Fitting a minibinder to an ArsR/SmtB family transcription factor

How can a small helical protein cover exposed hydrophobic side chains while also accommodating the arginines, acids and serines around them? That is the problem posed by this site on a metalloregulator ArsR/SmtB family transcription factor from a Patescibacteria bacterium. Every structure and effect described here is computed, not measured.

Target sequence: MNDVQKLERQLKAMANERRLLIIKELKKKSNMSVSELADALGTSIFPMSQHLRILRAAEIVIYKRRGRHVTYRLLLPQQQPIKQIIAQL

Starting binder, 82 residues: SKKTRKELRKLFEKNFSDFLMAKFLDDEEAFEKAFKDEEKQQEVFEELQEEWLEKVEGVDDDEEIDELIEEKFELFKEKIKQ

Each step mutates the current lead, meaning the best binder so far. Residues belong to the binder unless marked as the target's.

Step 1. M21, in helix 1, rests against target V34, S49 and V70. Is the M21->L variant expected to lose affinity? Prediction: Yes, affinity is lost, and the starting design stays. The variant cannot be placed reliably on the target. Branched leucine may fit poorly where flexible methionine lies.

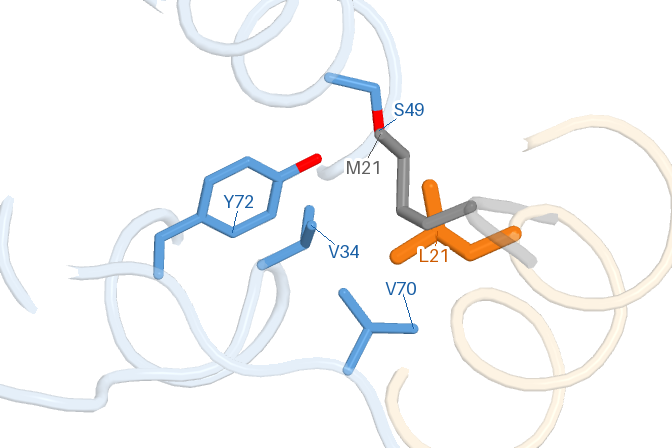
M21->L near target V34, S49, V70 and Y72, with the old side chain gray, the new one orange and target residues blue. These views use one predicted model apiece and draw its polar contacts as dashes; the description keeps to bonds found in a majority of the models.

Step 2. S17, in helix 1, lies against target V34 and I45. Is the S17->G variant predicted to bind more strongly? Prediction: Yes, it appears to, and it becomes the current lead. Glycine only grazes those residues, while M21 gains contact with target Y72 and L25 with target R56. Removing a polar side chain may let the helix settle against this hydrophobic surface.

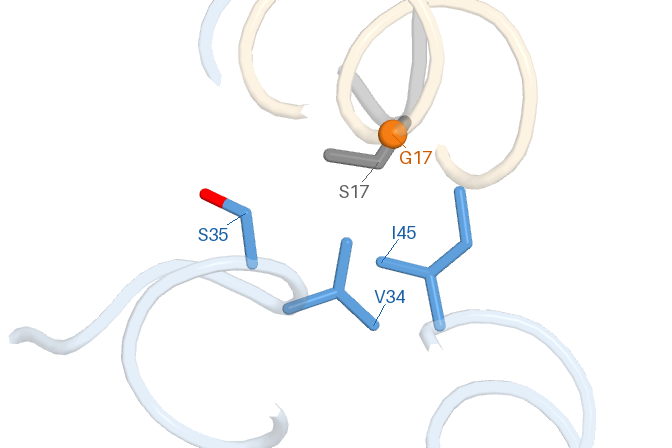
S17->G beside target V34, S35 and I45.

Step 3. Q41, in helix 3, contacts target F46. Would Q41->I disrupt modelled binding? Prediction: Yes, binding is weakened, and glutamine stays. Isoleucine still meets the ring, but E28 loses a salt bridge to target R56 and L25 loses contact with it. Branching near the backbone may shift how the binder sits.

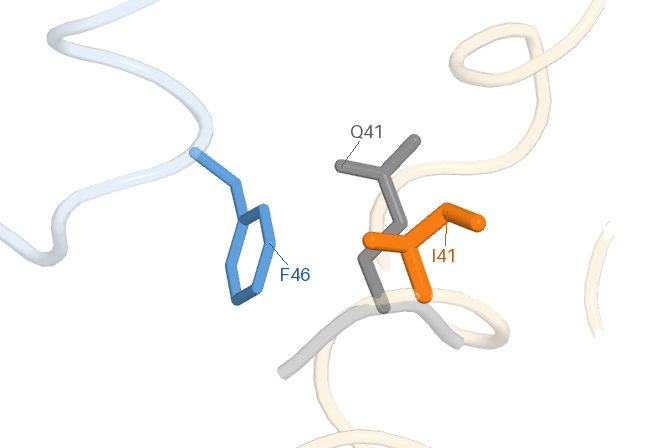
Q41->I beside target F46.

Step 4. L20, in helix 1, touches target I45 and F46. Which way, if any, does L20->F move predicted binding? Prediction: Upward. Binding improves, making this the current lead. F20 meets target F46 and S49, and F16 picks up target I45. The larger aromatic side chain probably fills this space better.

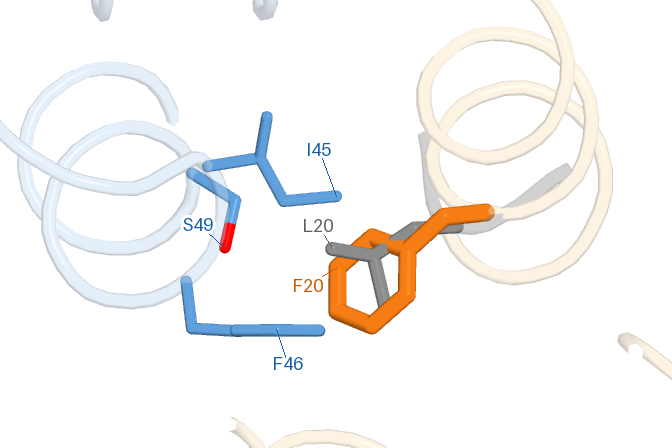
L20->F with target I45, F46 and S49.

Step 5. Q41 still lies against target F46. Is the Q41->N variant expected to lose affinity? Prediction: Yes, affinity falls, and the mutation is dropped. The shorter amide keeps the ring contact. D26 gains a hydrogen bond to target Y63 while E28 loses its salt bridge to target R56, a trade that does not clearly explain the result.

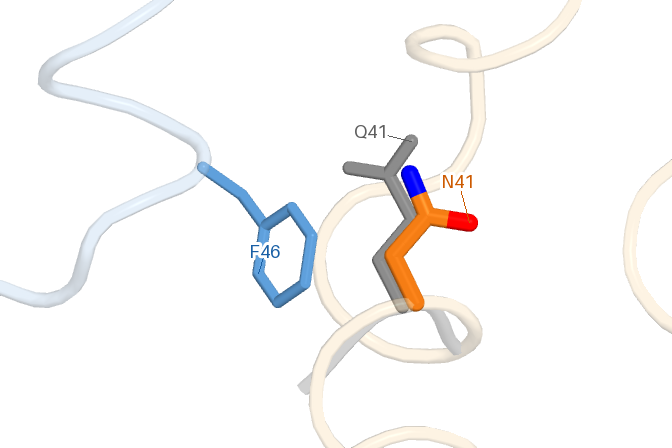
Q41->N beside target F46.

Step 6. K14 in helix 1 grazes target S35, and E32 in helix 2 forms a salt bridge with target R53. In helix 3, E38 touches target P47 and Q41 touches target F46. Is a variant with K14->M, E32->A, E38->M and Q41->A predicted to bind more strongly? Prediction: Yes, it appears stronger, and all four enter the current lead. M14 lies against target S35 and E36, with a backbone hydrogen bond to that serine, and D18 gains hydrogen bonds to target S33 and S35. A32 has no lasting contact, M38 meets target Q50, and A41 keeps target F46. The new hydrogen bonds may contribute, but no single mutation can be credited.

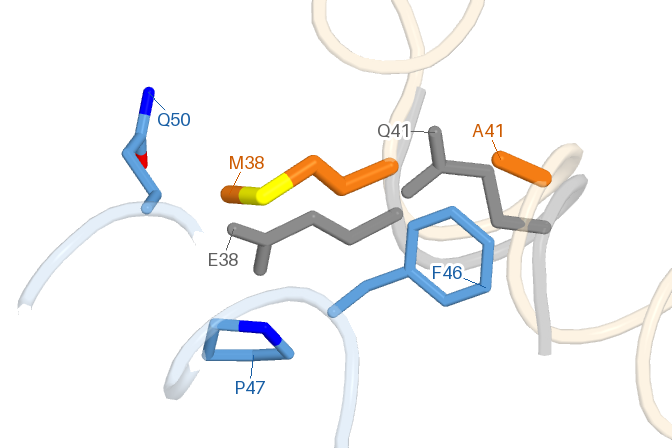
E38->M and Q41->A with target F46, P47 and Q50.

Step 7. L25, in helix 1, sits against the target's strand residues Y63 and V70. Would L25->M disrupt modelled binding? Prediction: Yes, severely, so leucine stays. Methionine keeps only target Y63, and the hydrogen bonds from M14 to target S35 and from D18 to target S33 disappear. Leucine's shape may brace the helix by engaging both residues at once.

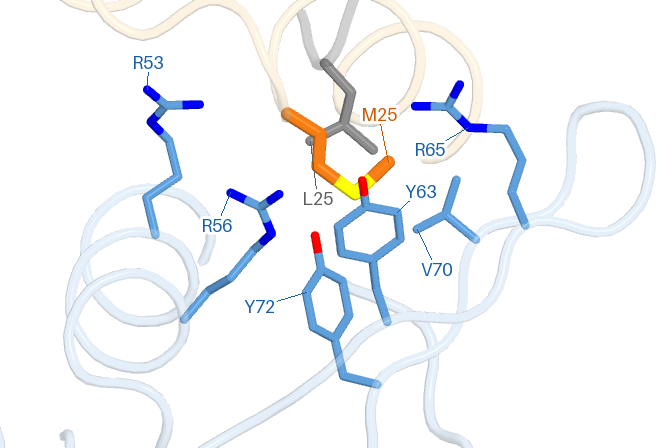
L25->M with nearby target residues, including Y63 and V70.

Step 8. M14 contacts target S35 and E36, D26 and E28 form salt bridges with target R65 and R53 respectively, and F45 covers target I45 and F46. Which way, if any, do M14->N, D26->W, E28->W and F45->Y together move predicted binding? Prediction: Sharply downward, and none is kept. No reliable bound arrangement emerges. Trading two salt bridges for bulky rings could be costly, but the four effects cannot be separated.

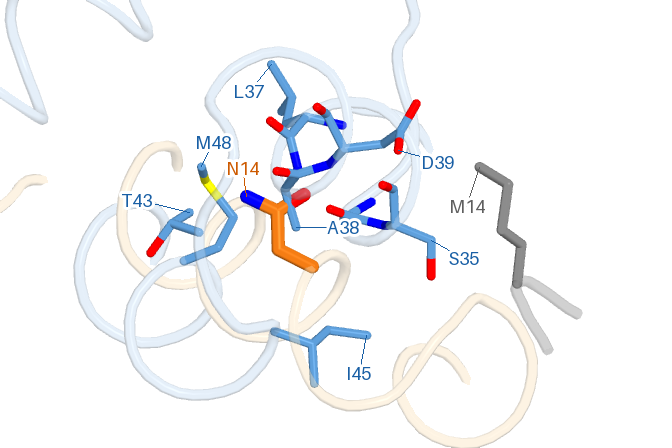
M14->N, overlaid on the current lead's pose, near target V34, S35, D39 and I45.

Step 9. D18 hydrogen-bonds to target S33 and S35, and A22 grazes target R65, R68 and V70. F24 touches target F46, and E28 pairs with target R53. Is a variant with D18->E, A22->Y, F24->E and E28->P expected to lose affinity? Prediction: Yes, a great deal, and the current lead stands. E18 forms a salt bridge with target R68, E24 pairs with target R53 and R56, Y22 meets target R65, G67 and R68, and P28 skims target R53. These gains apparently cannot offset the losses, which include M14's contacts, though no one mutation can be blamed.

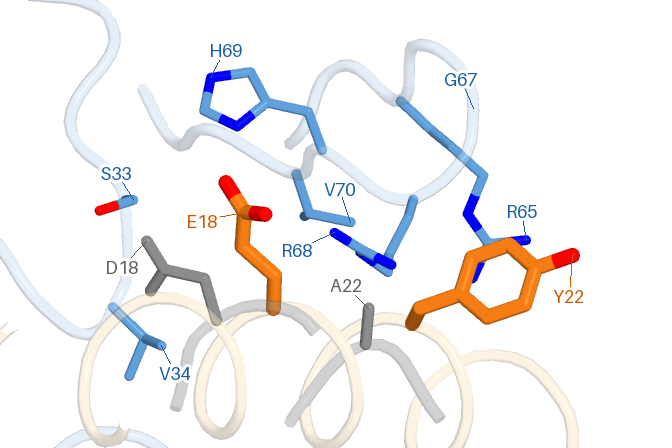
D18->E and A22->Y near target S33, R65, R68 and H69.

Step 10. A22, in helix 1, only just reaches target R65, R68 and V70. Is the A22->Q variant predicted to bind more strongly? Prediction: No, it appears comparable, and alanine stays. Glutamine makes fuller contact with target R68 and V70, perhaps offset by the cost of immobilizing a flexible polar side chain.

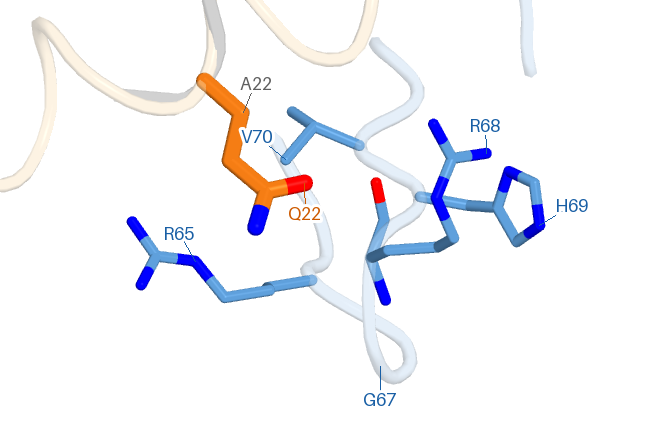
A22->Q near target R65, R68 and V70.

Step 11. A41 touches target F46. Would A41->L disrupt modelled binding? Prediction: Yes, binding suffers, and alanine stays. Leucine keeps the ring contact, but E28 and F31 both lose target R53. Isoleucine, asparagine and leucine all branch nearer the backbone than glutamine, so the position may disfavor that shape.

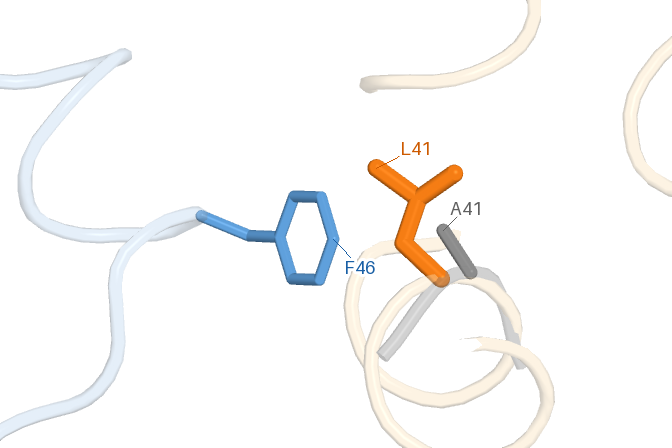
A41->L beside target F46.

Step 12. F31, in helix 2, leans on target R53. Which way, if any, does F31->L move predicted binding? Prediction: Neither way appreciably, so the current lead stands. Leucine also meets the arginine, while F35 exchanges target F46 for target S49 and R53. An aromatic ring seems unnecessary at position 31.

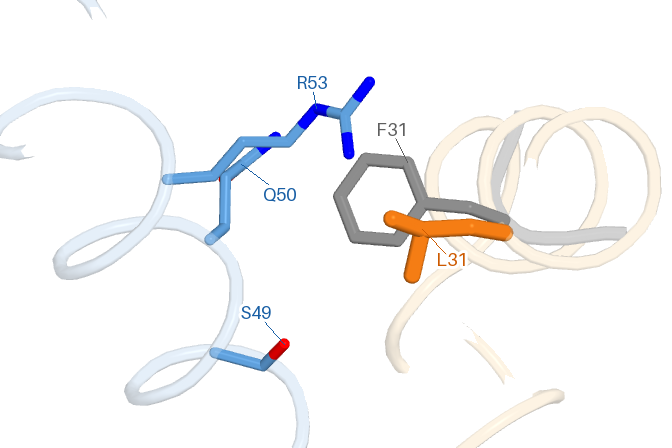
F31->L with target S49, Q50 and R53.

Step 13. E28, in helix 2, forms a salt bridge with target R53. Is the E28->R variant expected to lose affinity? Prediction: No, affinity is preserved, though the mutation is not adopted. R28 makes no lasting contact. The salt bridge may be worth little, as is common when water competes for the charges.

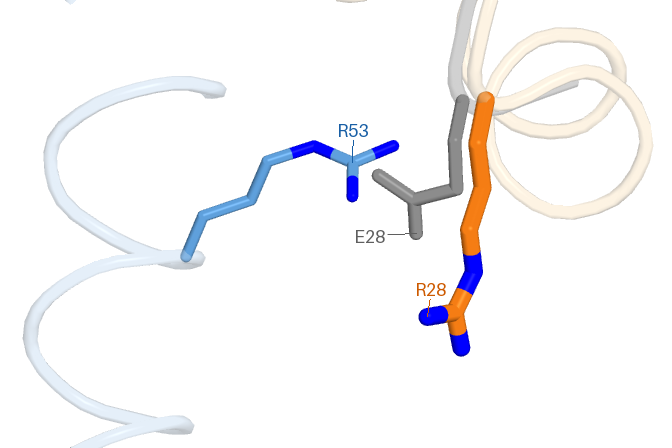
E28->R near target R53.

Step 14. Q42, in helix 3, lightly brushes target S44, I45, F46 and P47. Is the Q42->D variant predicted to bind more strongly? Prediction: No, it appears weaker and is set aside. Aspartate hydrogen-bonds to target S44 and contacts target F46. Stripping water from a charge beside that ring may cost more than the bond returns.

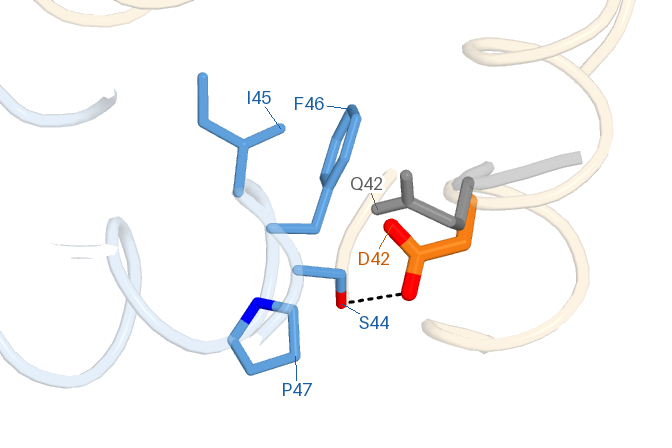
Q42->D with target S44, I45, F46 and P47.

Step 15. F24, in helix 1, rests against target F46. Would F24->Q disrupt modelled binding? Prediction: Yes, greatly, and phenylalanine stays. Glutamine meets target R53 instead, the binder shifts on the target, and M14 loses target S35 and E36. The contact between the two rings probably helps position the whole helix.

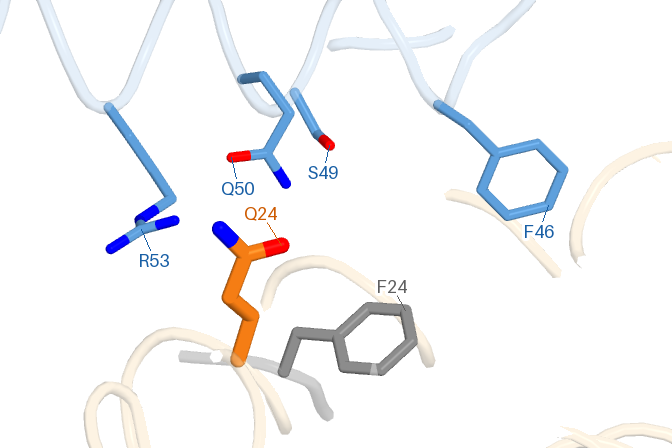
F24->Q with target F46, S49, Q50 and R53.

Step 16. E28 remains paired with target R53. Which way, if any, does E28->K move predicted binding? Prediction: There is no clear change, and glutamate stays. Lysine finds no stable partner. This second charge reversal again suggests that the salt bridge is dispensable.

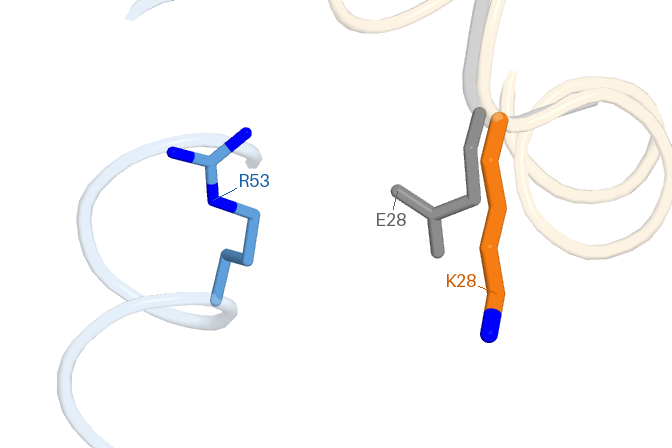
E28->K near target R53.

Step 17. In the current lead, F20 makes only glancing contact with target F46. Is the F20->I variant expected to lose affinity? Prediction: Yes, affinity is lost, and phenylalanine stays. Isoleucine has no lasting contact, F35 loses target F46, and D66 no longer lies against target R68. The ring at position 20 may work partly by supporting its neighbors, which would also fit its advantage over leucine.

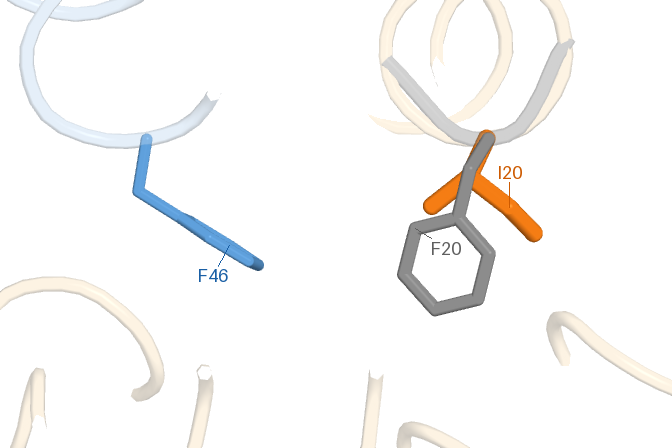
F20->I near target F46.

Step 18. A22 skims target R65, R68 and V70, and E28 pairs with target R53. A34 in helix 2 grazes target F46, and F45 in helix 3 covers target I45 and F46. Is a variant with A22->Q, E28->K, A34->N and F45->I predicted to bind more strongly? Prediction: No, it appears far weaker and is discarded. Its position on the target is too uncertain to assign contacts. The first two mutations are neutral alone, which points toward A34->N, F45->I or an effect of the combination.

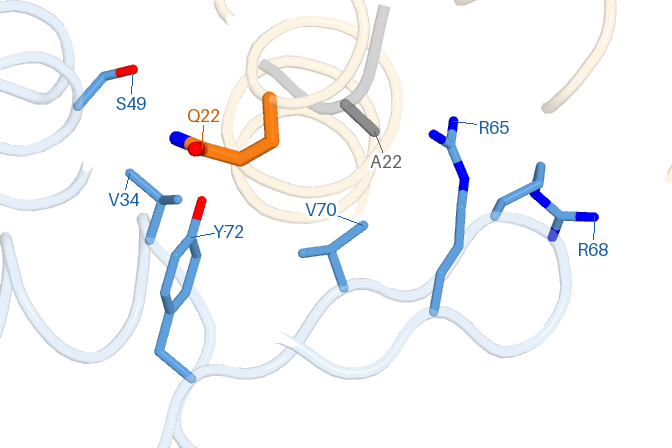
A22->Q, overlaid on the current lead's pose, near target R65, R68 and V70.

Step 19. F31 lies against target R53. Would F31->Q disrupt modelled binding? Prediction: Yes, severely, and the current lead stands. Glutamine hardly reaches the arginine, and the hydrogen bonds from M14 to target S35 and from D18 to target S33 are lost. Since leucine is tolerated, hydrophobic bulk seems to be what matters here.

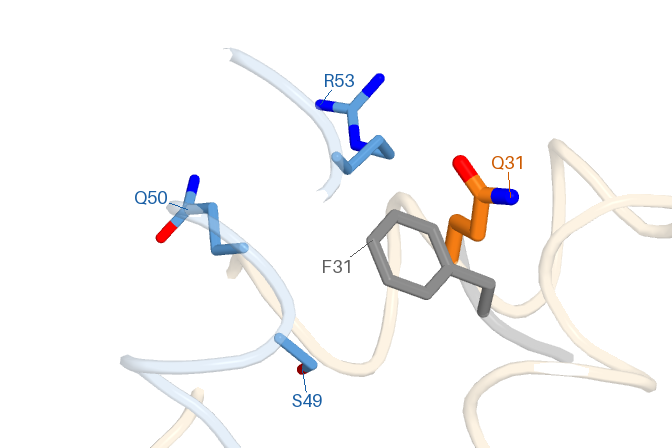
F31->Q with target S49, Q50 and R53.

The best design overall comes from step 6 and carries K14->M, S17->G, L20->F, E32->A, E38->M and Q41->A. It is predicted to bind far better than the start, and its interface is modelled with confidence.

Final sequence: SKKTRKELRKLFEMNFGDFFMAKFLDDEEAFAKAFKDMEKAQEVFEELQEEWLEKVEGVDDDEEIDELIEEKFELFKEKIKQ

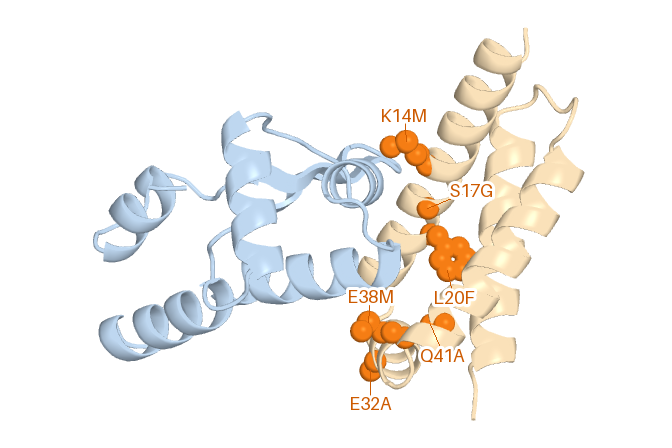
The final complex, with the target pale blue, the binder pale orange and side chains that differ from the start as orange spheres.

What does this target want from a binder? The predictions favor hydrophobic cover around target I45 and F46, supplied by M21, F24, F35, A41, F45 and F76. Single mutations support glycine at 17, phenylalanine at 20 and 24, methionine at 21, leucine at 25 against target Y63 and V70, and either phenylalanine or leucine at 31 against target R53. The favored design also holds target S35 through M14 and D18, although neither position is tested alone.

The predictions are indifferent to charge reversal at 28 and to glutamine at 22. They disfavor polar glutamine at 24 or 31, aspartate at 42, and isoleucine, asparagine or leucine at 41. Even swapping methionine and leucine at 21 or 25 lowers predicted binding, so side-chain shape appears to matter along with hydrophobicity.